Side-chain edits to a minibinder against a bacterial polyketide cyclase

The surface covered by the binder lay mostly on the strands of a bacterial polyketide cyclase and their adjoining loops, where aliphatic side chains, threonines and glycines were interspersed with arginines. All structures and binding effects described here were model predictions, and experiments might show otherwise.

Target sequence: MPELVLTVDVDAPPEQVFAALVDWTTQGEWMLLTDVRTVSGDAQGVGGQIAATTGIPLPGGRRLGVLDTMTITSWDPPHAVDVVHTGRIVKGTGSFQVRERSGGSTFVWVENLDLPLGALGRLGWPLVKPGFVAGVRLSLKRFARYAESRPGTTRP

Starting binder sequence: QPPPFSPFYTPEEAVEEFRRQQRLEELLRRAGGEERRRIEEEMARAGLLELAAFFAVVFYFFHNPLHQ

Computed backbone of the complex, before any changes:
């Protein structure tokens, strides 16, 4: 099970960064090619369920892509949210952590993924991994700008 | 009868698919014999189609960077 750990420094206090993270339906403002909906309510705690689709945008508000189904397994504001990925392709665990640093925060994204298709997935992963990591790094840079710009840092 | 899977989603369809996946998991815990095999075959087919969609997304991202 490969582990991916990626970080970005954010010039905002941990509470602001955590609030940006867990405002789930706004994830598409920073995560590339992604729409997010909560299954019921606003998914602000353990048992919250989130459906994210990442894919090629098509007419009619539709995407061709992958459904990432998540259930929140740990909820520790303003420090951490853990999820389990229960989708067909995206399976494993995720951890989103906000660590304090001088002058702001460090956002840490940890994924432990179960690769699909056994040997075929293992064979294809080296071809996909560099693109996947590049996409995540770009999304993390966008997240940092998004979290820094939330209300309280925007001029009237 | 389970609807044919397709990897095309509106946000509403994504939520409905999440709920359907949960119901199928519950059915598998109780199913045996041919019913279990049929459900597992449908899930495997859906997984292969969604994996193909995943590779299409990766190709799209590197050929058509939306950030530019």
């Amino acid at each position: 099970m490969p582990e991916l750990v990626l970080t970005v420094d954010v010039d905002a206090p941990p509470e602001q960064v955590f609030a940006a993270l867990v405002d789930w339906t706004t994830q598409g403002e920073w995560m590339l090619l992604t729409d997010v909906r909560t299954v019921s309510g606003d998914a602000q705690g353990v048992g919250g369920q989130i459906a994210a689709t990442t894919g090629i945008p098509l007419p009619g508000g539709r995407r061709l892509g992958v459904l990432d189904t998540m259930t929140i397994t740990s909820w520790d504001p303003p420090h951490a949210v853990d999820v389990v990925h229960t989708g067909r392709i995206v399976k494993g665990t995720g951890s989103f952590q906000v660590r304090e640093r001088s002058g702001g925060s460090t956002f840490v994204w940890v994924e432990n993924l179960d690769l699909p298709l056994g040997a075929l997935g293992r064979l294809g992963w080296p071809l996909v991994k560099p693109g996947f990591v590049a996409g995540v790094r770009l999304s993390l840079k966008r997240f940092a700008r998004y979290a820094e710009s939330r209300p309280g840092t925007t001029r009237p | 009868q389970p609807p044919p899977f397709s990897p095309f989603y509106t946000p509403e369809e994504a939520v409905e698919e999440f709920r359907r996946q949960q119901r199928l998991e519950e059915l598998l815990r109780r199913a045996g014999g041919e019913e279990r095999r049929r459900i597992e075959e449908e899930m495997a087919r859906a997984g292969l189609l969604e994996l193909a969609a995943f590779f299409a997304v990766v190709f799209y991202f590197f050929h058509n960077p939306l950030h530019q």

The 68-residue binder met this surface with an N-terminal loop and two helices. The loop formed backbone hydrogen bonds with target R63 and G65, helix 1 lay over the region around target V39 and T69, and helix 2 covered target V66 and I89. Each mutant was built on the best design so far, called the incumbent, and compared with it.

(1) With Y9E/E50F included, the binder was predicted to underperform the incumbent by a wide margin. Binder Y9, in the loop, had rested on target T53 and L67. Binder E50, in helix 2, had touched target V66 and I89, hydrogen-bonded to the L67 backbone and formed a salt bridge with R88. Phenylalanine can make neither polar interaction, which may have mattered, but the mutant had no reliable modelled placement from which to judge either edit.

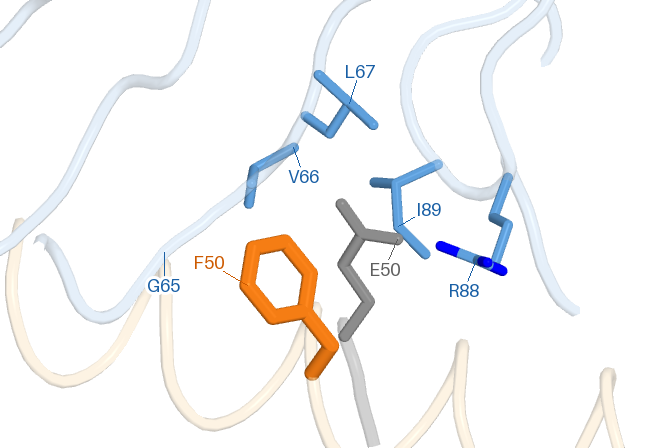
E50F near target V66, L67, R88 and I89, overlaid on the earlier design's pose, with the old side chain gray, the new one orange and target residues blue. In every panel, a dashed line is a polar contact in that particular model; a bond that most other predictions lack is treated as absent in the text.

(2) In the V15P/L48K mutant, the predicted interaction with the target was weakened. Proline at position 15 kept the valine's contact with target V39 and added R37, while lysine at 48 lost a marginal contact with target L117. Binder F8 and P11 also let go of target R62 and R37, respectively. Proline lacks an amide hydrogen and may have strained helix 1, although its effect was not isolated.

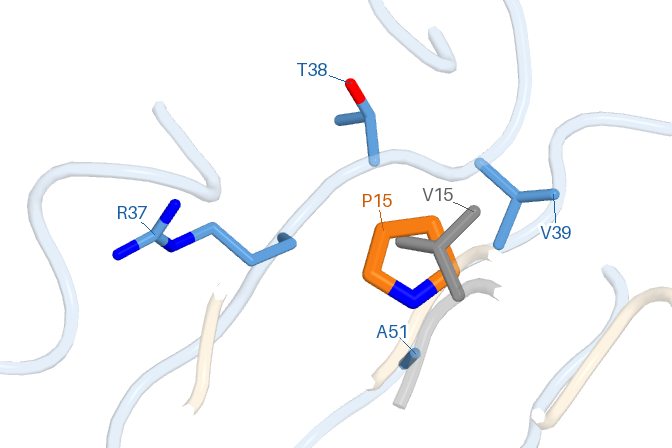
V15P beside target R37, T38, V39 and A51.

(3) Predicted affinity for F8M/F18W stayed about the same. Binder F18, in helix 1, had spread across target V39, Q49, I50, A51, T69 and M70; tryptophan retained V39, Q49 and T69. In the loop, methionine at 8 kept target L58 and L64 but lost R62. Both positions apparently accepted another large hydrophobic side chain.

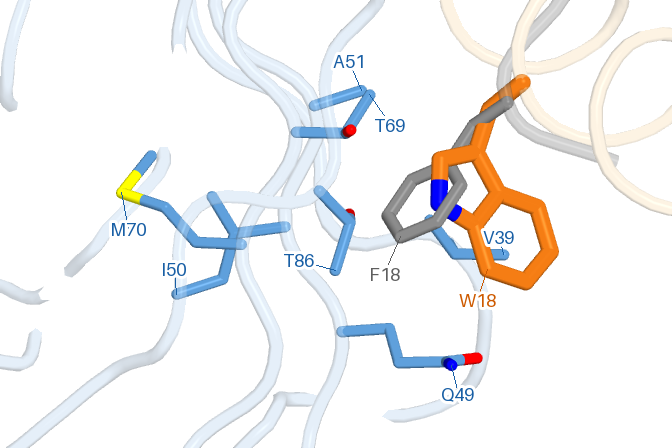
F18W against target V39, Q49, A51 and T69.

(4) The predictions placed Q21M/F62H above the incumbent. Binder Q21, in helix 1, had only grazed the target, whereas methionine settled against target G87 and R88. Histidine at 62 gave up the phenylalanine's contact with target G131, and binder V15 gained one with target R37. A flexible nonpolar chain plausibly suited the exposed glycine and the arginine's aliphatic stem, but either edit could have supplied the gain. Both were carried forward in the new incumbent.

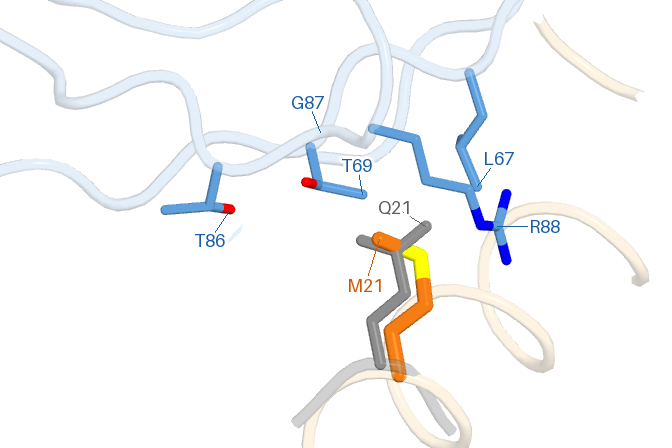
Q21M near target T86, G87 and R88.

(5) The predicted consequence of T10S/L28A was weaker binding. Binder T10, in the loop, had leaned on target R62, and serine, a methyl group smaller, only brushed G61 and R62. Position 28 made no stable contact with either side chain, so any cost there was presumably indirect, perhaps through poorer support of the binder's own fold.

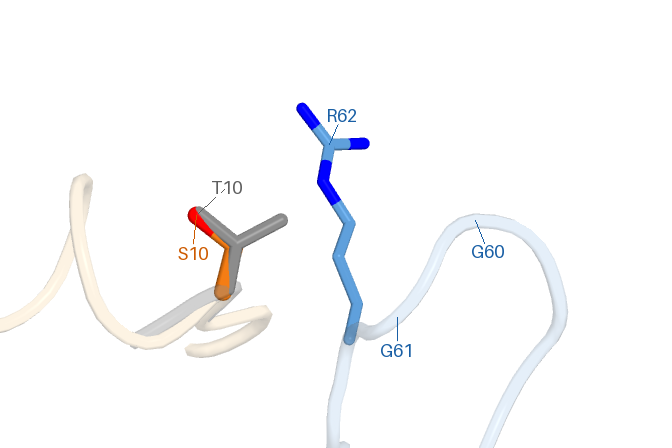
T10S next to target G60, G61 and R62.

(6) Carrying Y9L/F54A, the binder was expected to track the incumbent closely. Leucine at 9 lost target L67 but kept T53 and the backbone hydrogen bond to R63. In helix 2, binder F54 had covered target V66 and I89, whereas alanine scarcely reached V66. Binder F8 gained a backbone hydrogen bond to target R62. Neither of the removed rings appeared essential.

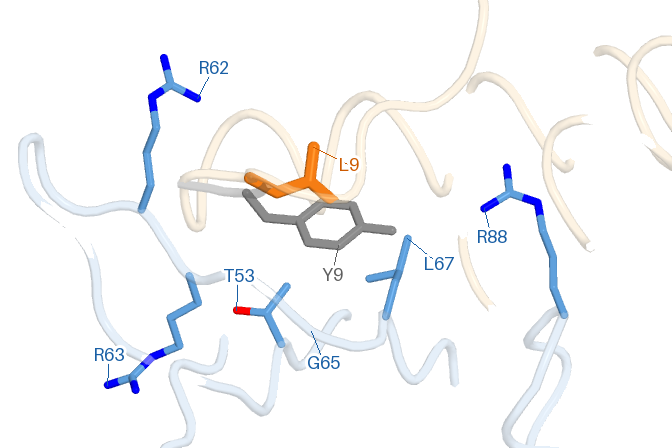
Y9L among target T53, R63, G65 and L67.

(7) In E17Q/E50D, the modelled interaction was greatly weakened. Glutamine at 17, in helix 1, reduced a salt bridge with target R88 to a hydrogen bond and lost L67. Aspartate at 50 still paired with R88 and touched target I89, but lost V66 and the hydrogen bond to the L67 backbone. Being a methylene shorter than glutamate, it probably could not reach both polar partners, though the lost charge at 17 may also have counted.

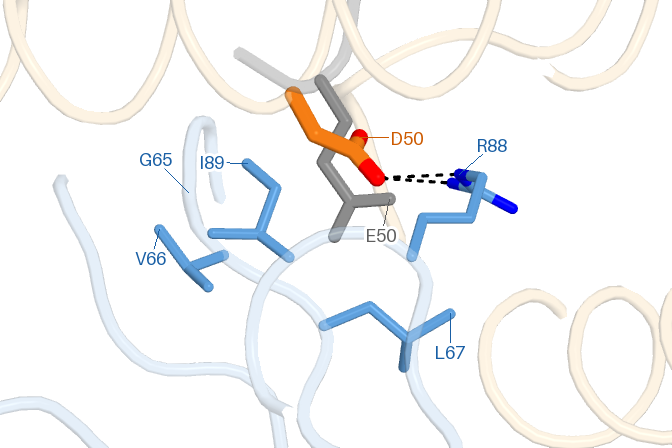
E50D with target V66, L67, R88 and I89.

(8) Predicted affinity for P7A/L51Y fell steeply. Alanine at 7 preserved the backbone hydrogen bond to target G65 but lost the proline's contact with L64, and binder F5 left target R88. Tyrosine at 51, in helix 2, kept target I89 and L117 and added P116. A looser loop or a crowded helix might have been responsible; the pair did not distinguish them.

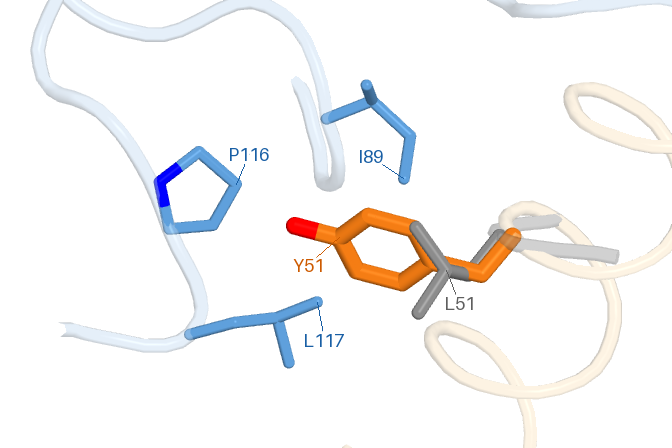
L51Y against target I89, P116 and L117.

(9) The calculations put P11E/F18V far below the incumbent. Glutamate at 11, in helix 1, gained a salt bridge with target R37 but brought its charge close to the similarly charged D35. Valine at 18 kept target V39 and T69 and picked up L67, yet lost Q49, I50, A51 and M70, while binder R19 stopped resting against target V39. Since tryptophan had been tolerated at 18, a small branched side chain may have covered too little of this patch.

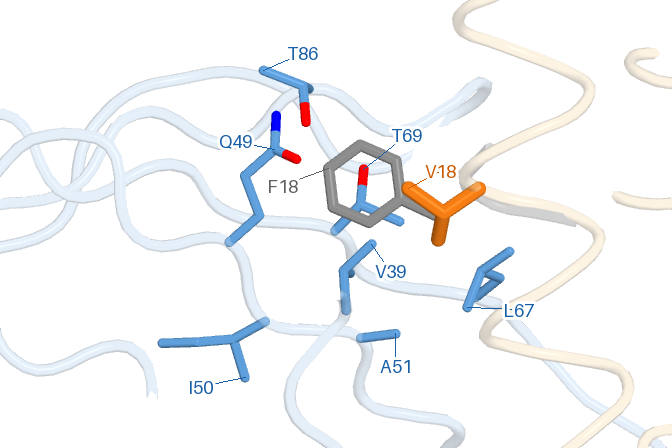
F18V near target V39, Q49, L67 and T69.

(10) The computed consequence of E17S/E50M was much weaker binding. The edits removed both binder glutamates that had paired with target R88, and no dependable bound arrangement emerged. Methionine approximates the length of glutamate without its carboxylate, suggesting that reach alone was insufficient at 50, although the simultaneous change at 17 left this uncertain.

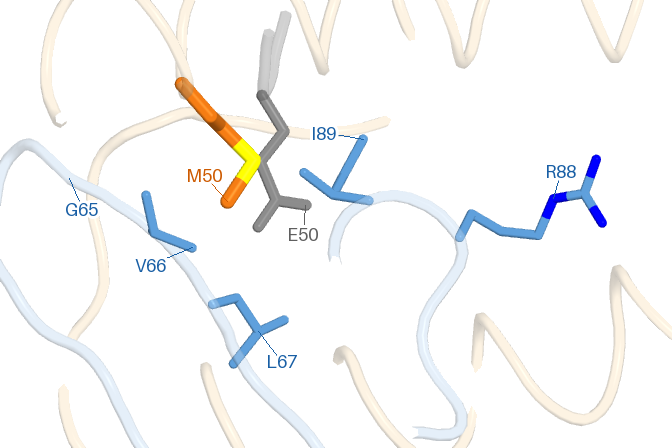
E50M near target V66, L67, R88 and I89.

(11) With E12A/A56I, the binder was predicted to perform much like the incumbent. Alanine at 12, in helix 1, surrendered a salt bridge with target R37. At binder position 56, isoleucine only skimmed target I56 and L64, as alanine had, and binder F54 lost target I89. The ion pair seemed dispensable, as solvent-exposed ones often are.

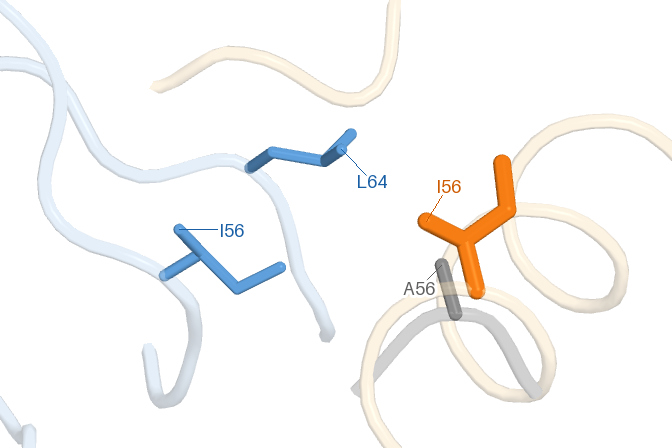
The binder's A56I edit beside target I56 and L64.

(12) In the G47F/E50K mutant, the predicted interaction was severely weakened. Binder G47, in helix 2, had lain just within reach of target R88 and I89, perhaps leaving little room for a ring. Lysine at 50 replaced the acidic partner of R88 with a positive charge. Crowding and repulsion were both plausible, but the complex could not be modelled with confidence.

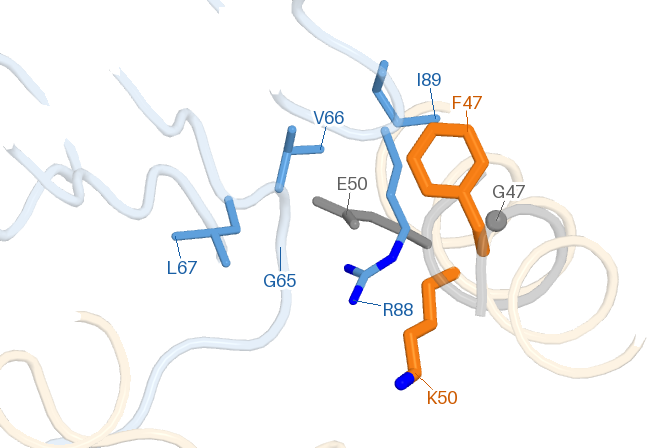
E50K and G47F near target L67, R88 and I89, overlaid on the earlier design's pose.

(13) Predicted affinity for E12D/A53P went down. Aspartate at 12 maintained the salt bridge with target R37. Proline at 53 added target L64 to the alanine's contact with G65, and binder Y9, V57 and V58 gained contacts with target G65, T54 and V128, respectively. These gains did not explain the decline. Because position 12 had tolerated alanine, strain from a proline within helix 2 seemed the likelier cause.

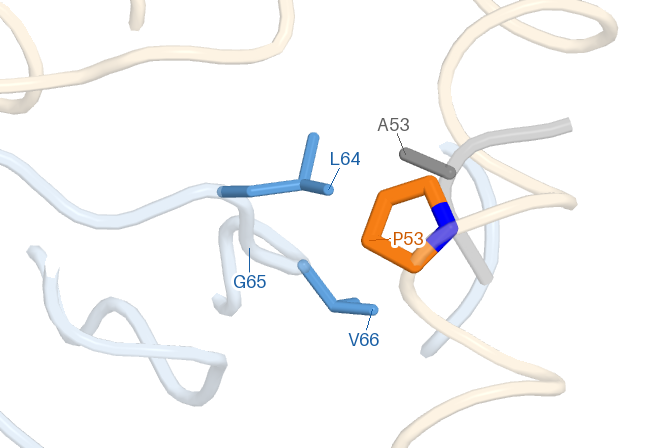
A53P against target L64, G65 and V66.

(14) F5Y/F18I was ranked far below the incumbent in predicted binding. Tyrosine at 5 lay against target R88, as phenylalanine had. Isoleucine at 18 touched target V39, A51, L67 and T69 but lost Q49, I50 and M70, and binder R19 again lost its side-on contact with V39. The resemblance to mutant 9 suggested that position 18 needed a broad aromatic face, although neither branched residue was tested alone.

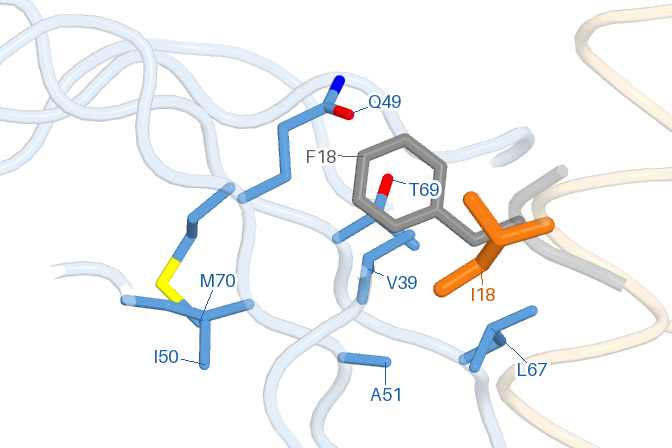
F18I near target V39, A51, L67 and T69.

(15) The predicted consequence of F8V/E13A was stronger binding. Valine at 8 kept target L58 and L64 and added R62, while alanine at 13, in helix 1, gave up a salt bridge with that arginine and made no lasting contact. Freed from the glutamate, R62 may have settled more easily against the compact valine, but the contributions were not separated. This mutant became the incumbent, retaining Q21M/F62H.

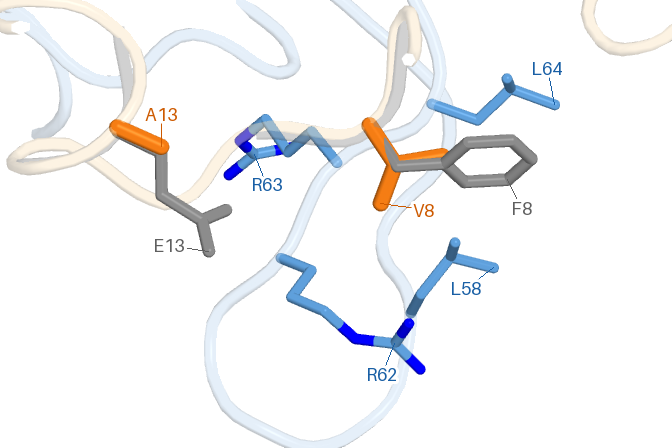
F8V and E13A with target L58, R62, R63 and L64.

(16) With P7Y/F54W present, the binder was expected to fall far short of the incumbent. Tyrosine at 7 kept target L64 and the backbone hydrogen bond to G65. Tryptophan at 54 added target V128 to V66 and I89, while binder E50 lost its nonpolar contact with target R88. These modest changes did not account for so large a loss. As in mutant 8, removing proline may have loosened the loop, or the larger rings may have fitted poorly.

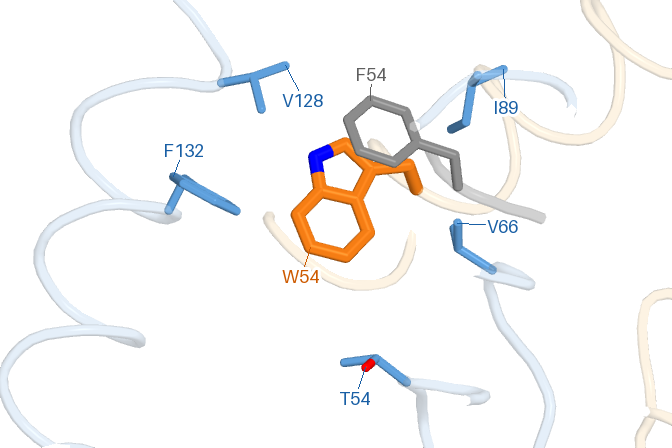
F54W among target V66, I89, V128 and F132.

(17) In Y9L/A14G, the modelled interaction was essentially preserved. Leucine at 9 again held target T53 and the R63 backbone while losing L67. Glycine at 14, in helix 1, remained as marginal to target A51, T53 and L67 as alanine had been. Binder V8 lost target L64, and binder E17 and E50 lost nonpolar contact with target R88 but kept their salt bridges, which perhaps mattered more.

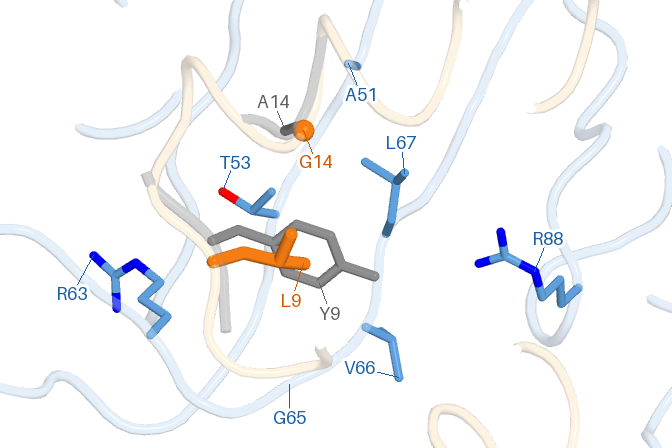
Y9L and A14G near target A51, T53, R63 and L67.

(18) Predicted affinity for Y9L/F54A, now made on the newer incumbent, stayed about the same. Leucine behaved as before, and alanine at 54 made only glancing contact with target V66 and I89. Binder T10 and Q68 gained target R62 and L32, respectively, while binder E17 and E50 again lost only their nonpolar contact with target R88. The repetition supported the view that neither ring was required.

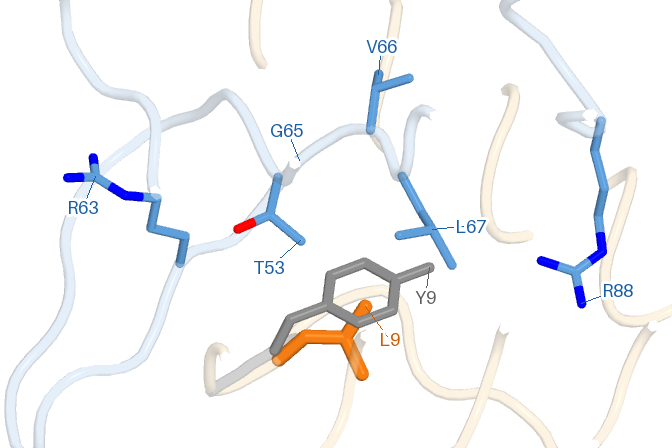
Y9L beside target T53, R63, V66 and L67.

(19) The predictions placed Y9H/E50D far below the incumbent. Histidine at 9 lost target L67, kept T53 and the R63 backbone bond, and added a hydrogen bond to the G65 backbone. Aspartate at 50 retained the salt bridge with target R88 but again lost V66 and the L67 backbone bond, and binder F54 lost target I89. E50D was shared with mutant 7, and position 9 had tolerated leucine, so the shortened acid was the more probable cause.

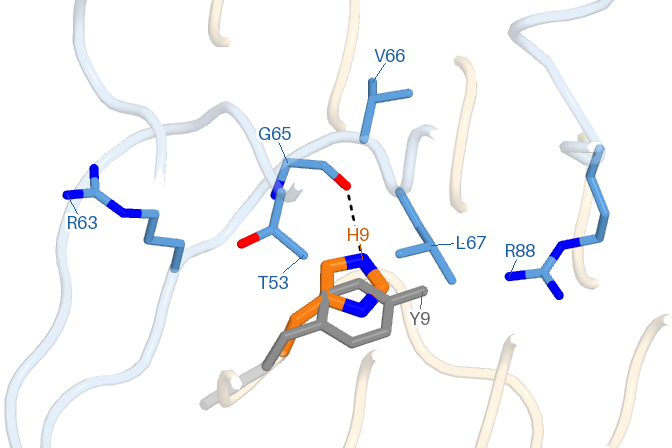
Y9H near target T53, R63, G65 and L67.

The best design overall was mutant 15, which carried F8V/E13A/Q21M/F62H. It was predicted to bind far better than the starting design, with a confidently modelled interface.

Final binder sequence: QPPPFSPVYTPEAAVEEFRRMQRLEELLRRAGGEERRRIEEEMARAGLLELAAFFAVVFYFHHNPLHQ

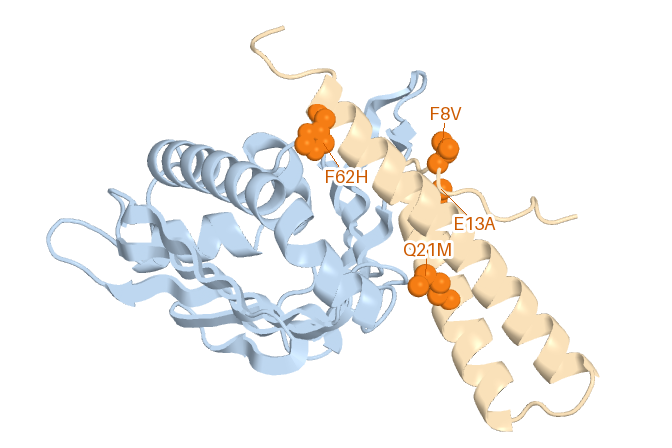
The whole final complex, with the target pale blue, the binder pale orange and side chains that differ from the start as orange spheres.

The predictions most consistently favored glutamate at binder position 50, long enough to pair with target R88 while hydrogen-bonding to the L67 backbone. Every mutant that replaced it fared far worse, although each carried a second edit. They also favored a large aromatic side chain at 18, over target V39, Q49 and T69. Glutamate at 17 and proline at 7 appeared worth keeping, on less direct evidence.

The preferred design had methionine at 21 against target G87 and R88, together with histidine at 62, and valine at 8 against target L58, R62 and L64, together with alanine at 13. Position 9 bound the target backbone with either tyrosine or leucine, and the ring at 54 and the salt bridges from 12 and 13 seemed expendable. The predictions argued against a shorter, neutral or basic residue at 50, a branched aliphatic residue at 18 and, more tentatively, prolines within the helices or added bulk at 47, 51 and 54, near target I89.